User: I have a minibinder for a DUF3168 domain-containing protein from Sphingomonas.

Target: MTVVGTGGGTGAVRAAVLARLRAQVAVTRVFEGAAAKGTVPFLTLREWSAGDWGTKDRAGRELRIGVAVRDEGESGARAVALAAEAEAALLSLPSVSGWRVVTAVPVRNVLLNEGQTGRGTARWVVLVDVRVRIMEEA

Starting design: GYSFEYYISDDGFYKLKIYDKDGNIIASLSATEEEFDQSVIELYAKYFKNNPEMIEELKEFLAQ

Predicted starting complex, target first:
Amino acid sequence: MTVVGTGGGTGAVRAAVLARLRAQVAVTRVFEGAAAKGTVPFLTLREWSAGDWGTKDRAGRELRIGVAVRDEGESGARAVALAAEAEAALLSLPSVSGWRVVTAVPVRNVLLNEGQTGRGTARWVVLVDVRVRIMEEA
Amino acid sequence: GYSFEYYISDDGFYKLKIYDKDGNIIASLSATEEEFDQSVIELYAKYFKNNPEMIEELKEFLAQ
Repeated sequence: MTVVGTGGGTGAVRAAVLARLRAQVAVTRVFEGAAAKGTVPFLTLREWSAGDWGTKDRAGRELRIGVAVRDEGESGARAVALAAEAEAALLSLPSVSGWRVVTAVPVRNVLLNEGQTGRGTARWVVLVDVRVRIMEEA
Repeated sequence: GYSFEYYISDDGFYKLKIYDKDGNIIASLSATEEEFDQSVIELYAKYFKNNPEMIEELKEFLAQ
């Protein structure tokens, strides 16, 4: 018998993260992937990676979760505020589908002015990355 | 040219700010020590790739 479920995929956690971002961040839309187009402000889940972090007795994963909030305007203040909402949602992620959240910490935050739109307003991006360690529940 | 601020906060986050010649913010990075170098590399390759002059100036600034 192969114990396939001890290191099982983190897809259920990813789905829960998307649902939580959609529920808690006041953007027009939450997209998967970096090539999203949409009415600003919007959020993309741009980074998802998982590495082994478990013990001999329990499966564990260390997740790198990255989001981008995109906006247009005279300043990036709305993008910064929405990115703070996104960060808070990620740092308070509840246990999901047999995975317990052990820690969640911010690892970087980047504000970028990406230049002007065709309408002459500035494009703003805020990147938020967190590290979340999860462990299989016993 | 561009201007830069670099410092490490009391809680250990590495901070980098980039301004244009008029003093407008171009970028503001906050990252853990572990993440800072990789974050700067990503900025060069992905977000500043069309501004090689700024990349060169930032590299010179950070090398000091």

How does it sit?

Reply: All structures and outcomes here are computed, and no affinity is measured. The binder's third strand pairs with a target strand: the backbones of binder I26, S28, S30 and the adjoining loop residue T32 hydrogen-bond to target N113, L111, N109 and V107, respectively.

From the binder's first helix, E35 forms a salt bridge with target R64, E42 forms one with target R108, and S39 hydrogen-bonds to that same R108. Binder Y47 and F48 rest against target L112, with Y47 also reaching L127. Binder F13 meets target P106, and binder I25 meets target W124.

User: Does L29Q+E42D gain or lose affinity?

Reply: It is predicted to lose a great deal, with no reliable pose. Strand residue L29 only grazes target N109 and V110, and glutamine makes that spot polar. Aspartate keeps E42's charge but may be too short to reach target R108. The start remains the working design.

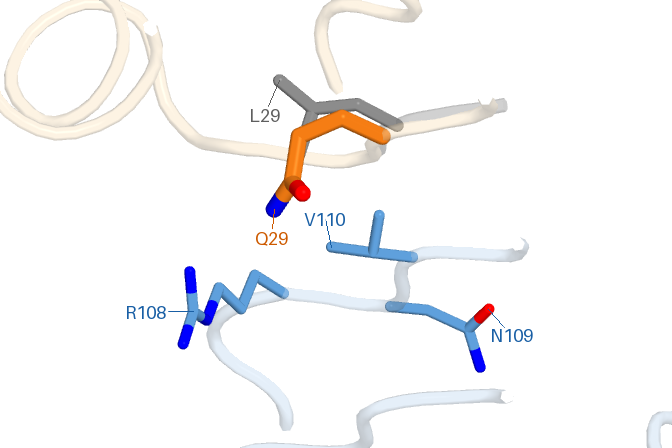
L29Q overlaid on the earlier pose near target R108, N109 and V110, with the old side chain gray, the new one orange and target residues blue. Throughout, dashed lines are the polar contacts of just the one model drawn; the description keeps to bonds found in a majority of the models.

User: Up, down or flat after E34Q+Y47V?

Reply: Far down, in the prediction. Helix position 34 has no steady target contact either way. V47 still touches target L112 but misses L127, the pose shifts, and binder F48 leaves L112. Valine is probably too small for this hydrophobic patch.

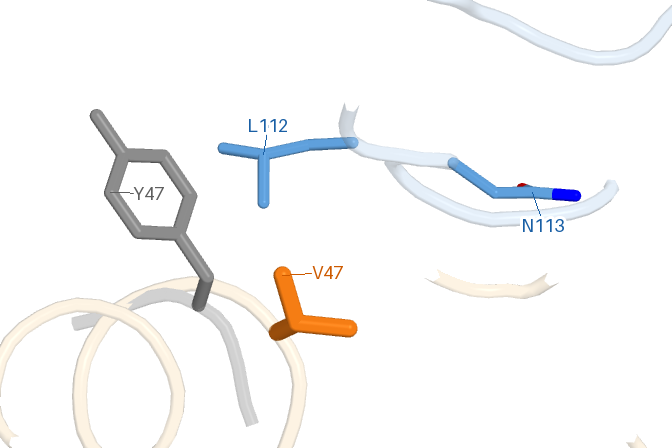
Y47V by target L112 and N113, with the old binder overlaid on the new pose.

User: Would S28V+Y47W hold the target more firmly?

Reply: No, the model expects a much weaker hold and cannot place the binder with confidence. Valine adds a branched side chain where S28 lies against target L111, while tryptophan enlarges the ring beside target L112 and L127. Either could disturb the fit.

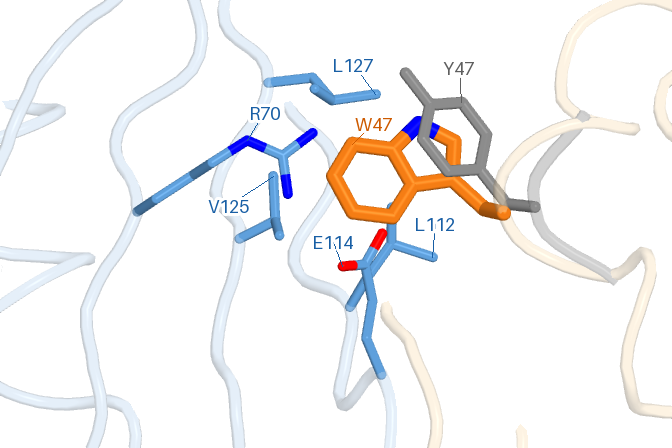
Y47W overlaid on the earlier pose near target L112, E114 and L127.

User: Can I order A31D+Y47A without worrying about losing binding?

Reply: No, predicted binding drops steeply, and no dependable pose emerges. Strand residue A31 lies against target R108, so aspartate might seem complementary, but a charge in tight quarters can be costly. Alanine at 47 also removes the ring covering target L112 and L127.

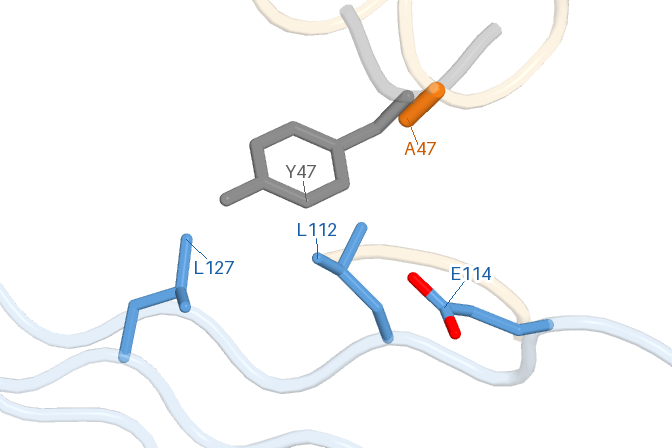
Y47A overlaid on the earlier pose near target L112, E114 and L127.

User: Is the interaction likely to be reinforced by F13L+E42Q?

Reply: No, it is predicted to be badly undermined, leaving the pose uncertain. Leucine removes the second strand's aromatic ring from target P106, and glutamine lacks the charge for a salt bridge with target R108. Both losses could matter.

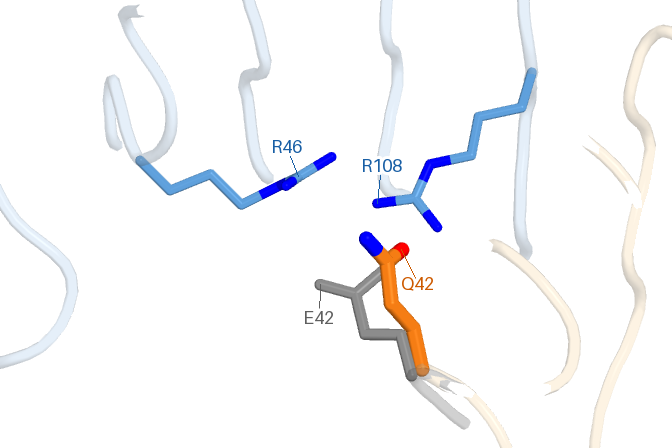
E42Q overlaid on the earlier pose near target R46 and R108.

User: Does S39E+E42R gain or lose affinity?

Reply: The prediction is a large loss, without a trustworthy pose. Both original helix residues engage target R108. Arginine at 42 would probably repel it, and a new acid at 39 does not appear to compensate.

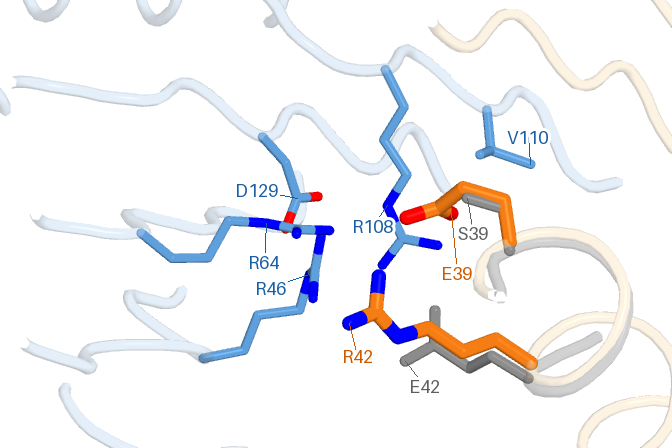
S39E+E42R overlaid on the earlier pose near target R46, R64 and R108.

User: Up, down or flat for A31Q+E35D?

Reply: Sharply down, as modelled, with no convincing placement. Glutamine may crowd the spot where A31 meets target R108. Aspartate shortens E35, which both pairs with target R64 and leans on V107, so keeping the charge may not be enough.

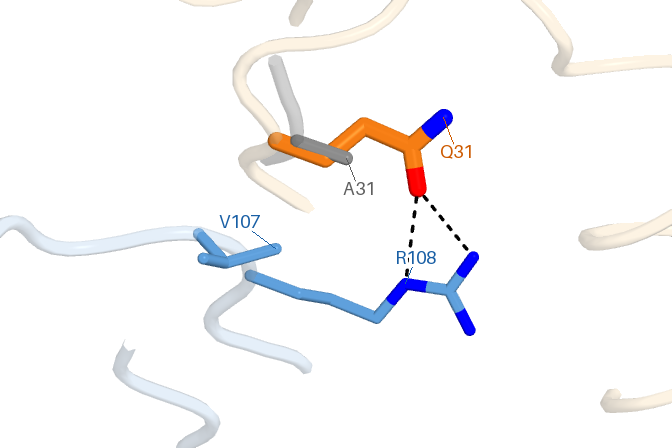
A31Q beside target V107 and R108.

User: Would S39G+E42S give a firmer hold?

Reply: No, a far weaker one is predicted, and the pose is unresolved. The pair removes both the hydroxyl and the acid that engage target R108. Glycine may also loosen the helix.

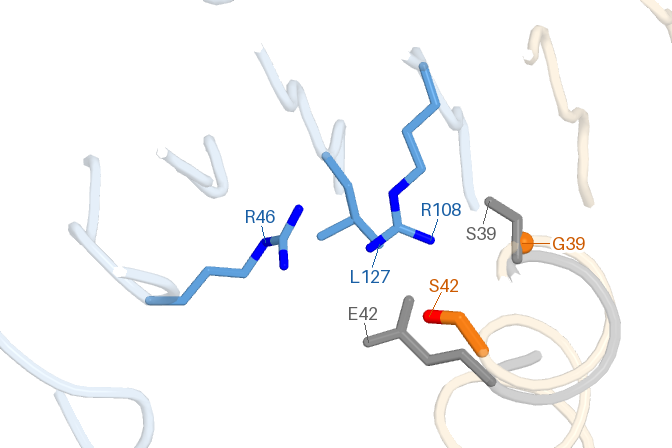
E42S+S39G overlaid on the earlier pose near target R46, R108 and L127.

User: Can I order E33K+K49P without risking binding?

Reply: No, binding is expected to fall heavily, with no reliable pose. Neither original residue steadily touches the target, so contacts do not explain this. Proline just after the helix might distort the binder, or lysine at 33 might be unwelcome near an arginine-bearing surface.

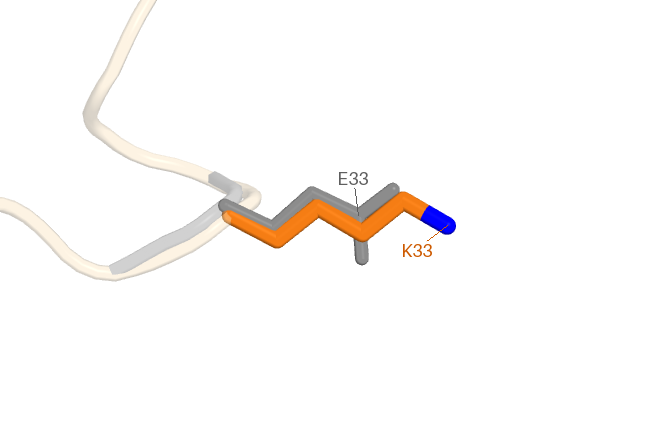
E33K overlaid on the earlier pose, with no target residue close enough to draw.

User: Is I26L+A31V likely to reinforce the interaction?

Reply: Yes, it is predicted to, and this becomes the working design. L26 keeps the backbone bond to target N113, and V31 still rests on target R108. Binder L29 now settles against target V110, while binder S39 loses its bond to R108. Slightly rearranged hydrophobic packing may explain the gain, but neither substitution can claim it alone.

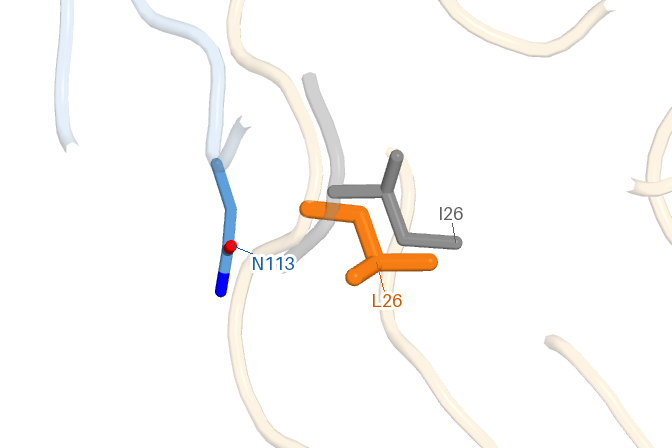
I26L beside target N113.

User: Does T32L+Y47W gain or lose affinity against that working design?

Reply: It loses heavily in the prediction, and no pose is dependable. T32 holds target V107 through both backbone bonding and packing, and leucine may suit that loop less well. Tryptophan adds bulk by target L112 and L127, so the cause is ambiguous.

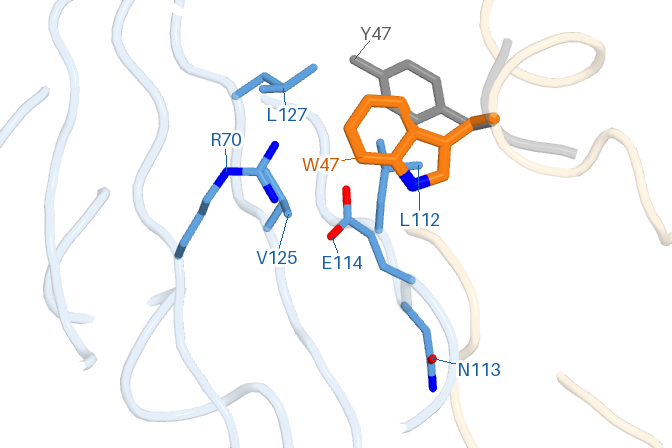
Y47W near target L112, E114 and L127.

User: Up, down or flat with S28W+E35Q?

Reply: Predicted binding goes far down. W28 keeps the backbone bond to target L111 and spreads across V80, N109 and L111. Q35 still touches target V107 but loses the R64 salt bridge. Meanwhile binder Y47 leaves target L127, and binder F48 leaves L112. The added surface apparently cannot offset those losses.

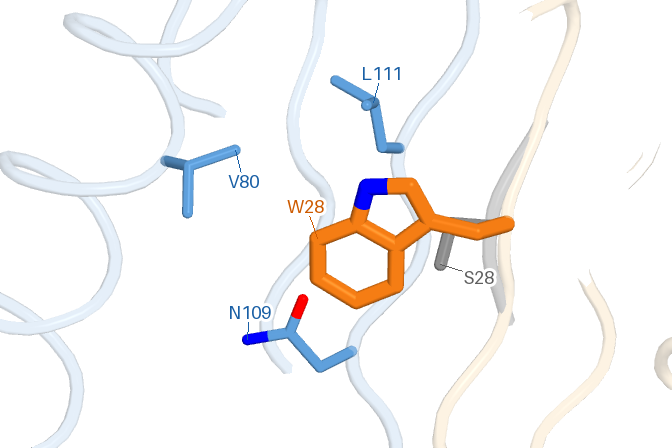
S28W among target V80, N109 and L111.

User: Would S30H+T32L grip more firmly?

Reply: No, less firmly, the model suggests. H30 keeps the backbone bond to target N109, and L32 keeps both its bond and its packing with target V107. Yet binder Y47 again loses target L127, and F48 loses L112. The larger side chains may shift how the helix sits, even with the strand still paired.

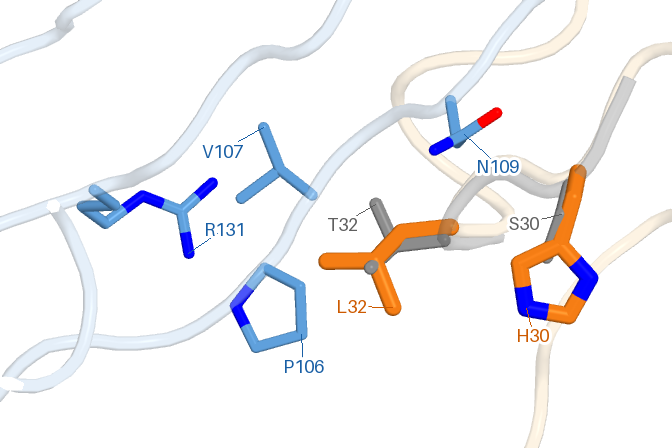
T32L+S30H near target P106, V107, N109 and R131.

User: Can I order V31A+Y47W without worrying about losing binding?

Reply: Going by the prediction, yes: binding should improve, and this becomes the working design, with L26 retained. W47 covers target V110 as well as L112 and L127. The restored A31 still meets target R108, binder S39 regains its bond to R108, and binder L29 eases off V110.

The broader ring plausibly fills the hydrophobic patch better, although the reversion may contribute. The earlier losses with Y47W may therefore reflect its partners, S28V and T32L, or the differing backgrounds.

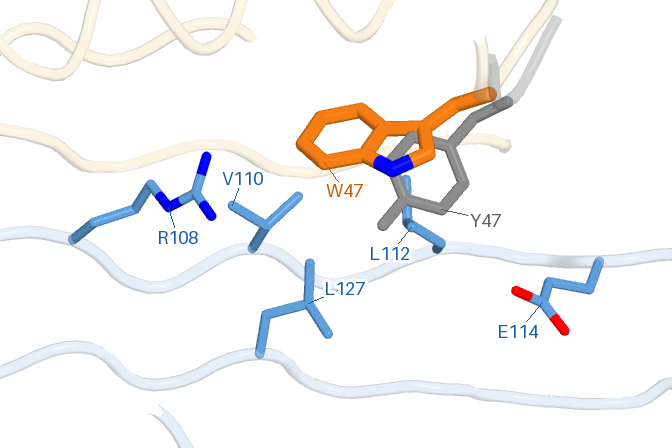
Y47W near target V110, L112 and L127.

User: Is I25V+E35A likely to reinforce the interaction?

Reply: No, the model has it greatly weakened. Loop residue I25 rests on target W124, whereas valine only brushes W124 and L111. A35 loses the salt bridge to target R64 and hardly reaches V107. Binder L29 regains target V110, but W47 loses it. Shortening both side chains probably loosens both ends of the interface.

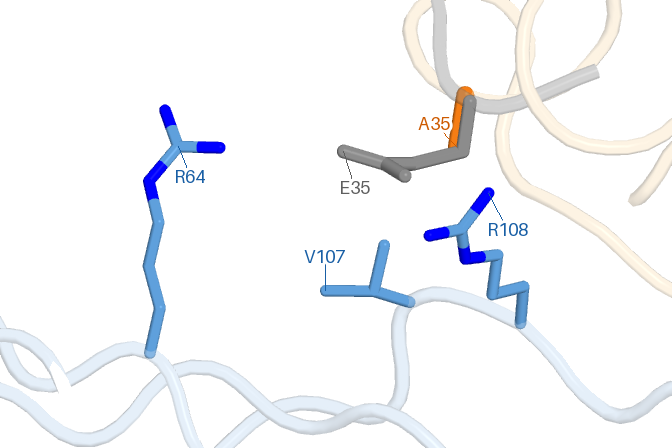
E35A near target R64, V107 and R108.

User: Does L26G+L29Q gain or lose affinity?

Reply: It shows a large predicted loss. G26 keeps the backbone bond to target N113, Q29 now lies against target V110, and binder Y44 picks up target L112. However, binder E42 loses its salt bridge with target R108, and W47 loses V110. A more flexible, more polar strand may support the helix poorly.

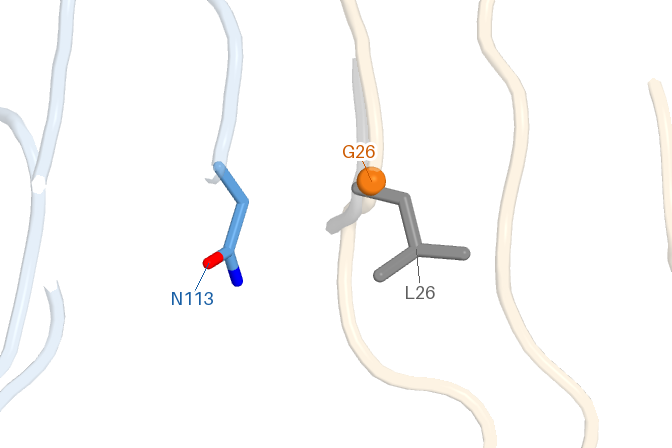
L26G beside target N113.

User: Up, down or flat after F13M+I25Y?

Reply: Far down by prediction, with no credible pose. Methionine replaces the flat ring against target P106 with a flexible chain, and tyrosine may be too bulky beside target W124. Their effects cannot be separated.

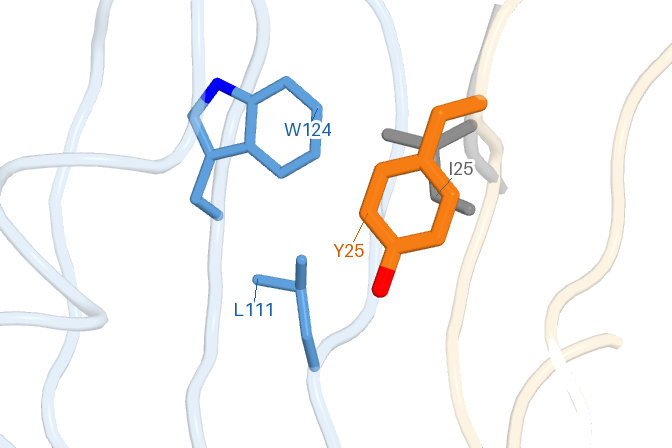
I25Y overlaid on the earlier pose near target L111 and W124.

User: Which design comes out best overall?

Reply: The working design from the V31A+Y47W round, which differs from the start only by I26L+Y47W. It is predicted to bind far better than the start, with a confidently modelled interface.

Final design: GYSFEYYISDDGFYKLKIYDKDGNILASLSATEEEFDQSVIELYAKWFKNNPEMIEELKEFLAQ

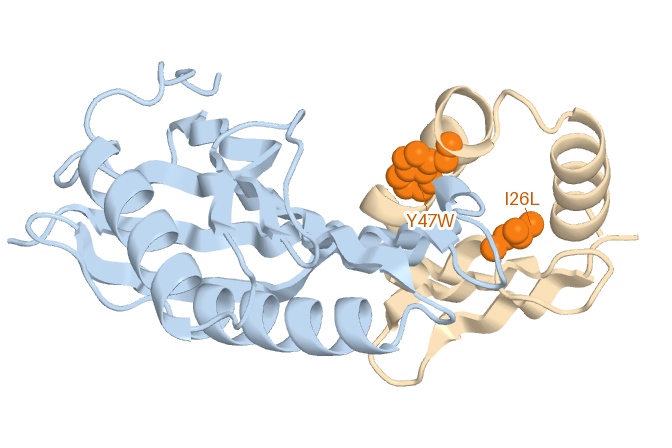
The whole final complex, with the target pale blue, the binder pale orange and the changed side chains, L26 and W47, as orange spheres.

User: What does this target want from a binder?

Reply: Substitutions always come in pairs here, so preferences at single positions are inferences. The predictions favor a strand that pairs with target V107 through N113, using binder positions 26, 28, 30 and 32. Leucine suits 26, with small serines at 28 and 30, threonine at 32, and alanine or valine at 31.

On the helix, they favor a large aromatic at 47, with tryptophan spanning target V110, L112 and L127. They also favor full-length glutamates at 35 and 42, facing target R64 and R108. Binder S39 can add a bond to R108, though one improvement comes without it. At the edges, phenylalanine at 13 suits target P106, and isoleucine at 25 suits target W124.

The predictions argue against shortening or neutralizing either glutamate, reversing the charge at 42, shrinking 47, or adding bulk at 28, 30 and 32. Glycine at 26 and polar replacements at 29 or 31 are also best avoided, since keeping the backbone bonds does not by itself preserve predicted binding.